Changing a minibinder against a DNA repair methyltransferase

The target was methylated-DNA--protein-cysteine methyltransferase from Alteromonadaceae.

Target sequence: MADKQTQFKQLSNIQSSNINNAPWPLQNEAVDVGEYVSQIHTPQGYIQMHANANAITRIGFADTSISEKLNPISELAKRQMLAYLMGNLKQFNLPLAPKGTGFQQSVWQQLLKIAHGQNASYSQIATAINNPKACRAVGAANGKNPIAIVIPCHRIIGANGSLTGYAGGLPRKSFLLSVER

Starting binder: MDYDKISKEDTNAWVKEYMRLTAEDLAERYKENPDEEKIARIKKEERDVGDKWQKKYNKAYFPDE

Predicted complex (target, then binder):
């Protein structure tokens, strides 16, 4: 509680320009992942972007290719992802529907506030969700992020600046951070 | 740990190649009568571009392969 002003200052740097990534409504567990997928073959493997008729539901890295099945949402995600990888897009503007618990979704919504080229610690996220003692649970929720890159779990780093874990592995995390420099 | 063995210039180059191919693919798909042979050629070029840059990246990190 004593550090709210300092933590708010750091978090306000995170959230200042991200109006196009407005919070999504809470999802029930029946959220349809959908059948649409677009794909980009990068030097770090495949970025696969899954969508239903209304929203992106999953983005992740894979080691093997799949056949694309496109709709307007997965096409838009592919175009924005390519612009991001070129350094020409700082804020994604995509409808999102990540499946997860209320706690997980609160963590992911705070991750969205971390601006392009900035970073945050787990403790900063835990404080932002009014649960400052939940750093380990925040770390677990960060690792369960179903929509990589757009929900920027790669922007969490250790307090000493170290690259901590990343579900896609540290080479992929470093790749994304280098795009943002 | 050095994860920056591929330059920003190389990253931009592969993205530009890929963006051009993606734009051609999407433009063809939304024509009234899409040419499926052209789409298949573009998809092959996308695979070839991705394979080229993934090999270059792998060679930078695993040079004994």
């Amino acid at each position: 509680m004593a550090d709210k002003q300092t933590q708010f200052k750091q978090l306000s740097n995170i959230q200042s320009s991200n109006i196009n990534n407005a919070p999504w409504p809470l999802q029930n567990e029946a959220v349809d992942v959908g059948e649409y997928v677009s794909q980009i073959h990068t030097p770090q493997g495949y970025i696969q972007m899954h969508a239903n008729a209304n929203a992106i539901t999953r983005i992740g890295f894979a080691d093997t290719s799949i056949s694309e099945k496109l709709n307007p949402i997965s096409e838009l995600a592919k175009r924005q992802m390519l612009a991001y990888l070129m350094g020409n897009l700082k804020q994604f503007n995509l409808p999102l529907a990540p499946k997860g618990t209320g706690f997980q979704q609160s963590v992911w919504q705070q991750l969205l506030k971390i601006a392009h080229g900035q970073n945050a610690s787990y403790s900063q996220i835990a404080t932002a969700i009014n649960n400052p003692k939940a750093c380990r649970a925040v770390g677990a929720a960060n690792g369960k992020n179903p929509i990589a890159i757009v929900i920027p779990c790669h922007r969490i780093i250790g307090a000493n600046g170290s690259l901590t874990g990343y579900a896609g592995g540290l080479p992929r995390k470093s790749f994304l951070l280098s795009v943002e420099r | 740990m050095d994860y920056d063995k591929i330059s920003k210039e190389d990253t931009n180059a592969w993205v530009k190649e890929y963006m051009r191919l993606t734009a051609e693919d999407l433009a063809e798909r939304y024509k009234e009568n899409p040419d499926e042979e052209k789409i298949a050629r573009i998809k092959k070029e996308e695979r070839d571009v991705g394979d080229k840059w993934q090999k270059k990246y792998n060679k930078a990190y695993f040079p004994d392969e």

Structures and outcomes alike were computed predictions, not assay measurements.

The first trial, Y18V with G50S, was predicted to perform far worse than the starting binder, which stayed the current lead. Binder Tyr18 had rested against target Ile40, His41 and Leu82 and hydrogen bonded to the His41 backbone, while binder Gly50 only grazed His41. The variant had no reliable pose. Valine lacks tyrosine's reach and hydroxyl, a plausible cause, though the serine could also have contributed.

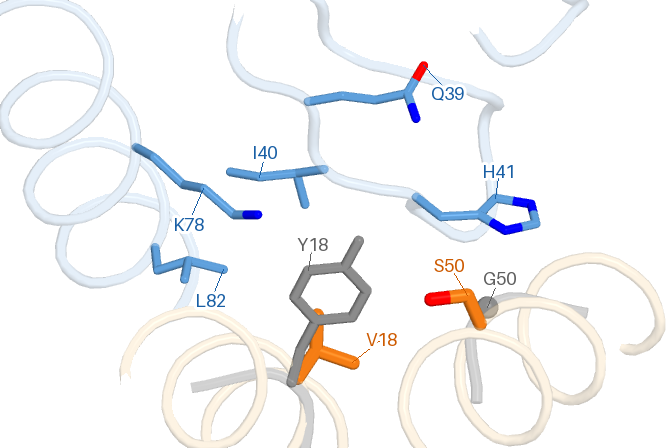
Y18V and G50S on the earlier pose near target Ile40, His41 and Leu82, with old side chains gray, new ones orange and target residues blue. In every panel, a dashed line is a polar contact in that particular model; only those that persist from model to model count as bonds in the text.

For L26F, predicted affinity was higher, and this became the current lead. Binder Leu26 had touched target Glu75 and Arg79. Phenylalanine kept both and added Leu70 and Lys78, probably because a broad ring covers more of the leucine and the nonpolar stems of those charged side chains. Binder Trp53 also picked up target Phe175.

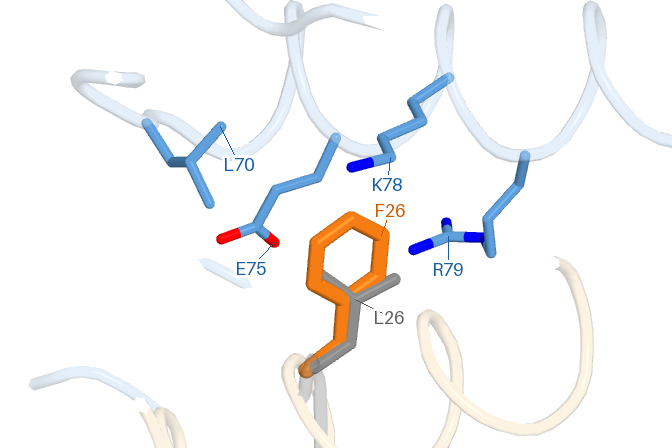
L26F on the new pose, with target Leu70, Glu75, Lys78 and Arg79.

With K43R, E46K and D51Y added, affinity was expected to fall sharply, so none was kept. Binder Lys43 and Glu46 had formed salt bridges with target Glu68 and Lys78 respectively, and binder Asp51 had hydrogen bonded to target His41. The variant could not be placed with confidence. Reversing the charge facing Lys78 may have turned attraction into repulsion, but that change was not isolated.

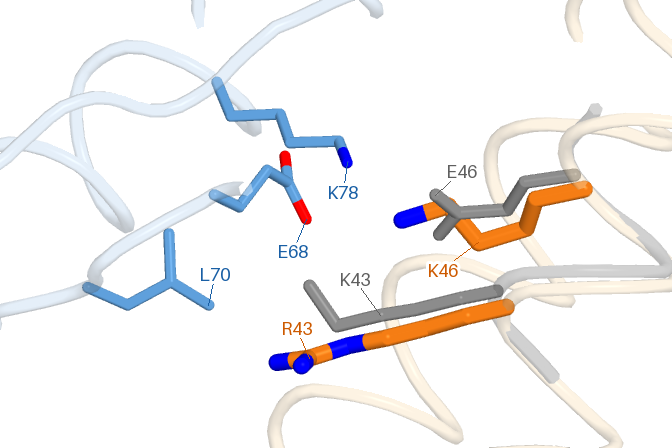
K43R and E46K on the earlier pose, with target Glu68, Leu70 and Lys78.

Once W14F, V15A and D48E were in the sequence, predicted affinity was higher, and all three carried forward. Binder positions 14 and 48 had no consistent target contact before or after. Binder Val15 had touched target Leu82, Leu85 and Met86, whereas alanine reached only Leu85. Elsewhere, binder Tyr3 gained target Leu163 and Leu170, binder Asp4 gained target Ser174, and binder Phe26 lost target Leu70 and Lys78. Binder Asp25 also no longer sat near the like-charged target Glu68. Smaller side chains may have let the binder settle differently, but no single change could take the credit.

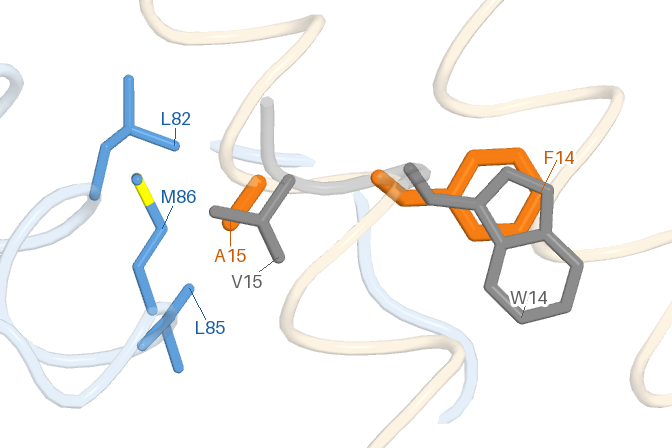
V15A and W14F, with target Leu82, Leu85 and Met86.

Carrying K8Q, M19V and W53I, the binder had a much weaker predicted interaction, and the set was dropped. Binder Lys8 had hydrogen bonded to the backbone of target Arg181, binder Met19 had lain across target Arg79, Leu82 and Ala83, and binder Trp53 had covered target Thr42 and Pro43. No dependable pose emerged, perhaps because shrinking two large hydrophobic side chains left gaps.

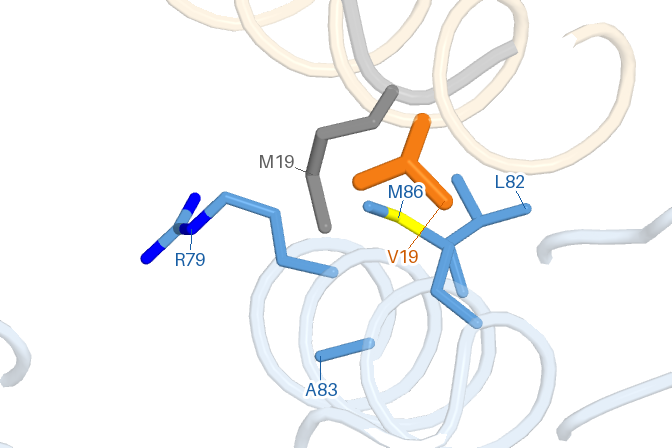
M19V on the earlier pose, with target Arg79, Leu82, Ala83 and Met86.

Following K31H, modelled binding was badly impaired, so lysine stayed. Neither residue at this binder loop position made a steady target contact. Binder Tyr3 lost target Leu163, and binder Asp4 lost target Ser174 and Phe175, but the contacts did not explain how the change caused that.

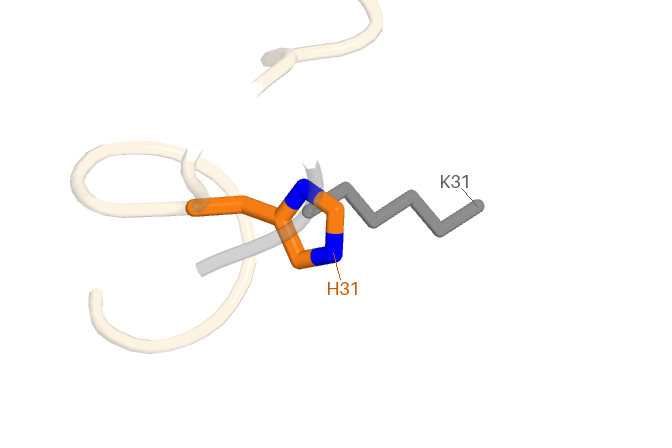
K31H on the new pose, with no target residue close enough to draw.

T11L was predicted to roughly match the current lead and was not adopted. Binder Thr11 had touched target Leu85 and Phe175, while leucine touched Phe175 and Val179, exchanging one hydrophobic neighbour for another. Among other shifts, binder Asp4 traded its packing against target Ser174 and Phe175 for a salt bridge to Arg181. Gains and losses seemed to cancel.

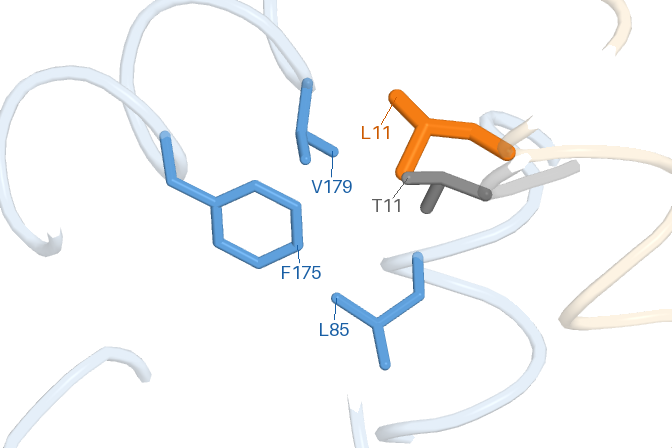
T11L, with target Leu85, Phe175 and Val179.

For T11Y, computed affinity was far lower, and threonine stayed. No trustworthy pose showed what replaced the contacts with target Leu85 and Phe175. Since leucine had fitted, tyrosine's rigid ring was probably too bulky for the space.

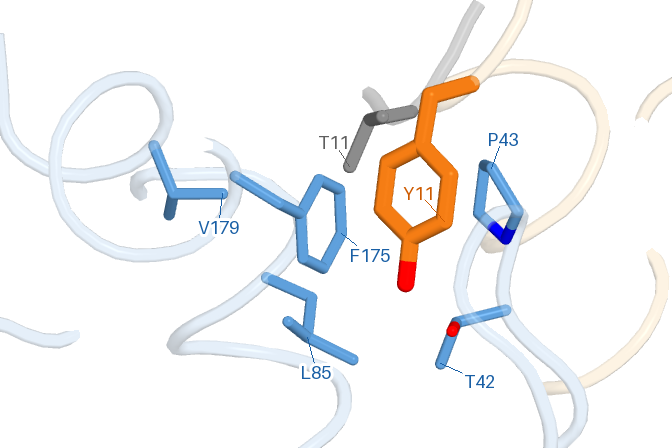
T11Y, with target Thr42, Pro43, Leu85, Phe175 and Val179.

With T11E and E32T, affinity was expected to drop steeply, and both were discarded. The variant had no convincing pose. Binder Glu32 had made no steady target contact, so the likelier cause was a charge at position 11 beside the hydrophobic target Leu85 and Phe175, though the pair did not prove it.

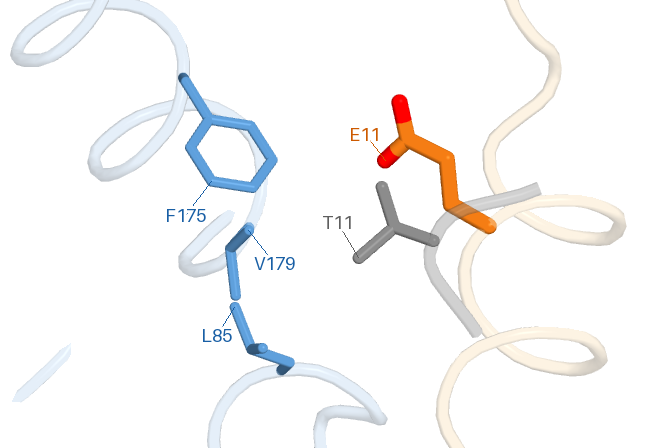
T11E on the earlier pose, with target Leu85, Phe175 and Val179.

Once Y3F and G50A were in, predicted affinity was much lower, and the current lead stood. Binder Tyr3 had leaned on target Leu163 and Leu170, and binder Gly50 had brushed target His41. With no reliable new pose, the missing hydroxyl and the added methyl both remained possible causes.

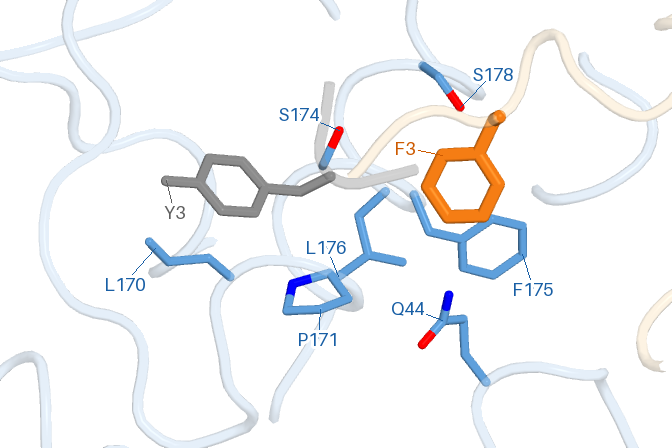
Y3F on the earlier pose, near target Leu170, Pro171, Ser174 and Phe175.

Carrying D4N and N12K, the binder formed a stronger predicted interaction and became the current lead. Binder Asn4 kept aspartate's packing against target Ser174 and Phe175 and its hydrogen bond to Ser178, and added a backbone hydrogen bond to Ser174. Binder Asn12 had hydrogen bonded to the backbone of target Met86, whereas lysine lay against that residue. Binder Phe26 regained target Leu70, although binder Asp25 again neared target Glu68. A neutral amide and lysine's long carbon chain may each suit these uncharged neighbours, but their effects were not separated.

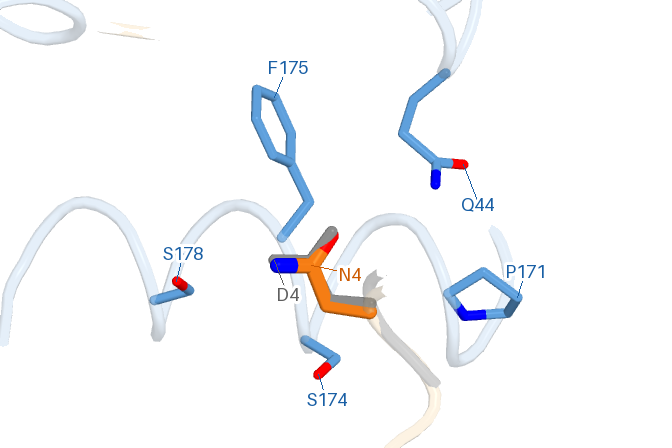
D4N, near target Ser174, Phe175 and Ser178.

Following Y3F, N4K and W53N, modelled binding was severely impaired, and none was kept. Binder Tyr3 had contacted target Leu163, Leu170 and Pro171, binder Asn4 had bonded to the two target serines, and binder Trp53 had covered target Thr42 and Pro43. The variant could not be placed reliably, plausibly because hydrogen bonding and aromatic packing were disturbed together.

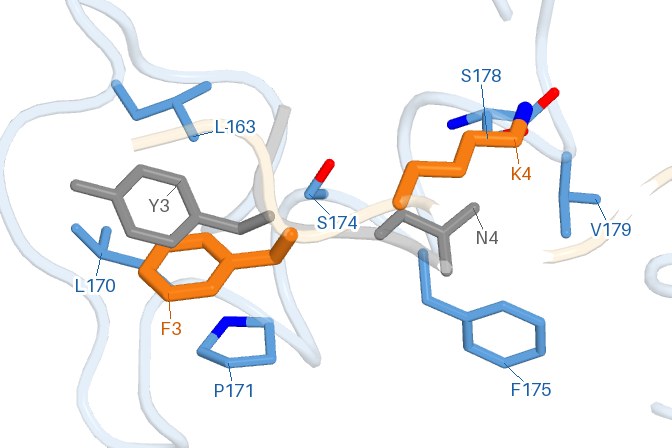
Y3F and N4K on the earlier pose, near target Leu163, Leu170, Ser174 and Ser178.

Y30H with E32P was predicted to perform about as well as the current lead, which stayed. Binder His30 preserved tyrosine's packing and hydrogen bond with target Glu75, as another polar ring might, and binder position 32 still made no steady contact. New contacts from binder Met19 to target Met86 and binder Phe26 to target Lys78 brought no clear benefit.

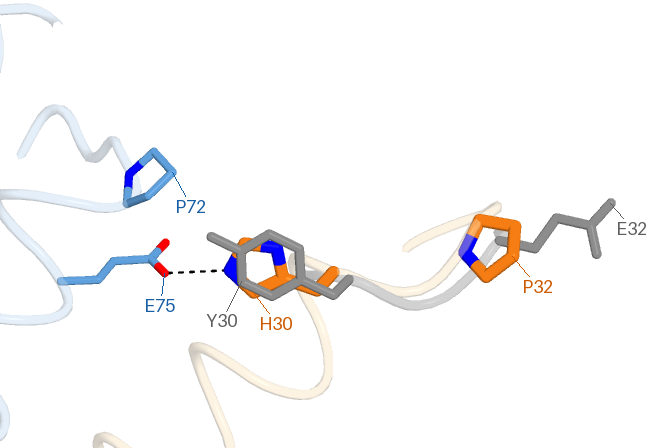
Y30H and E32P, with target Pro72 and Glu75.

For G50L, predicted affinity was far lower, so glycine remained. Binder Gly50 had only skimmed target His41, and the variant gave no dependable pose. There may be no room for a side chain here, which would also fit the earlier trials containing serine and alanine.

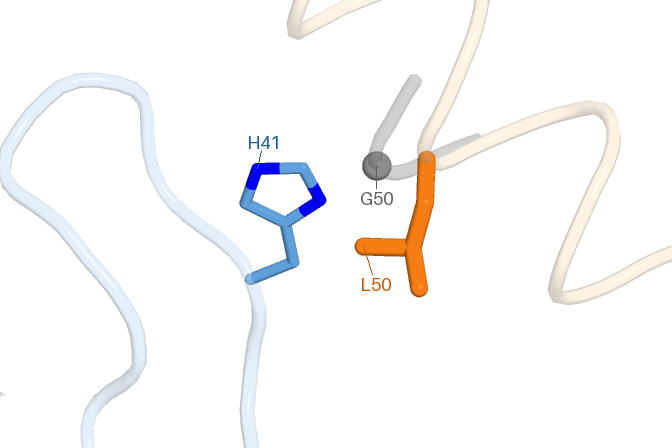
G50L on the earlier pose, with target His41.

With Y30V, affinity was expected to hold about steady, and the change was not retained. Binder Val30 gave up the packing and hydrogen bond with target Glu75 and touched target Phe8 instead, while binder Tyr18 gained target Lys78. The Glu75 bond therefore looked dispensable, or at least replaceable.

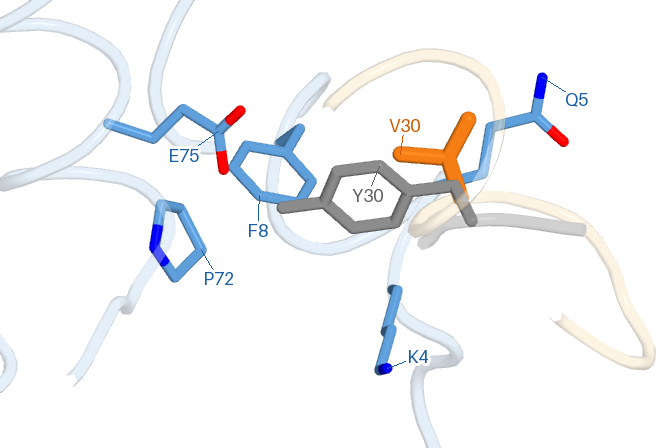
Y30V, near target Phe8, Pro72 and Glu75.

Once D51N was in, predicted affinity was essentially unchanged, and aspartate stayed. Binder Asp51 had by then only grazed target His41, whereas asparagine hydrogen bonded to it. Such a bond may gain little when it merely replaces one to water.

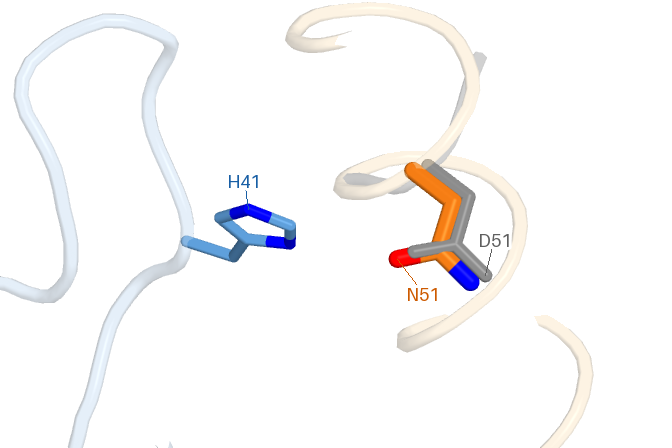
D51N, with target His41.

Carrying A15M and R29N, the binder had a far weaker predicted interaction, and both were dropped. Binder Ala15 had touched only target Leu85, and methionine added Ile40, Leu82 and Met86. Binder Arg29 had rested on target Leu70, which asparagine hardly reached, and binder Met19 exchanged target Arg79 for Met86. Extra bulk at position 15 may have displaced the helix, or the Leu70 contact may have mattered.

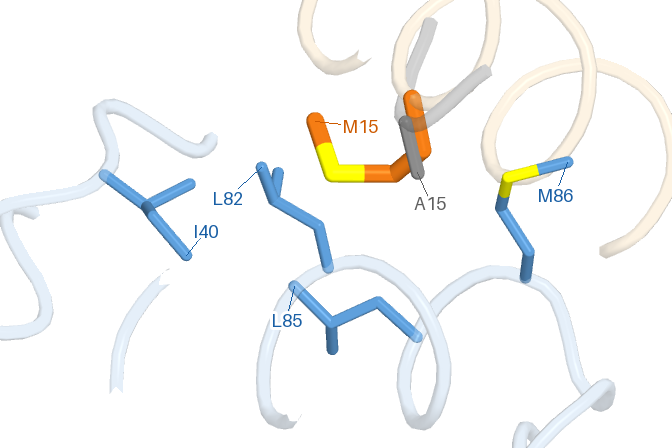
A15M, with target Ile40, Leu82, Leu85 and Met86.

The best design overall carried D4N, N12K, W14F, V15A, L26F and D48E. It had a confidently modelled interface and was predicted to bind far better than the start.

Final binder: MDYNKISKEDTKAFAKEYMRLTAEDFAERYKENPDEEKIARIKKEEREVGDKWQKKYNKAYFPDE

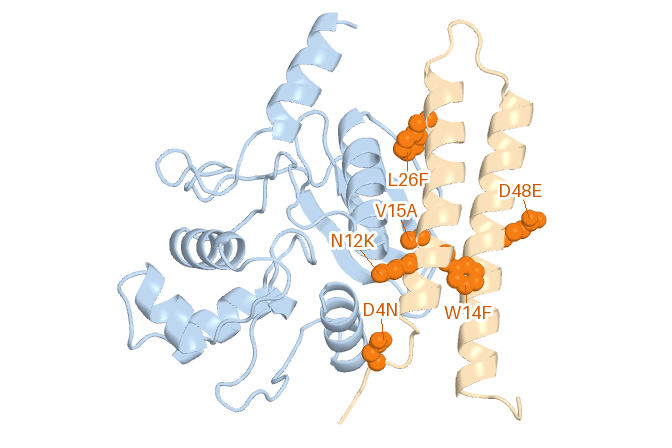
The final complex, with the target pale blue, the binder pale orange and side chains that differ from the start as orange spheres.

The predictions favored a first helix covering target Ile40, Leu82, Leu85 and Met86, with large side chains at binder Tyr18 and Met19 and a small one at Ala15. An aromatic ring at binder position 26, against target Leu70, Glu75 and Arg79, was the only gain traced to a single change. In the binder's opening loop, Tyr3 met target Leu163 and Leu170, neutral Asn4 bonded to target Ser174 and Ser178, and Lys8 reached the backbone of target Arg181. On its second helix, Trp53 covered target Thr42 and Pro43, while Lys43 and Glu46 complemented target Glu68 and Lys78.

The predictions also favored threonine or leucine at binder position 11, glycine at 50 and, for unclear reasons, lysine at 31, while allowing histidine or valine at 30 and asparagine at 51. They argued directly against T11Y, G50L and K31H. Less certainly, since these came in groups, they argued against a charge at 11, bulk at 15, reversing the charge at 46, removing Tyr3's hydroxyl, or shrinking Tyr18, Met19 or Trp53.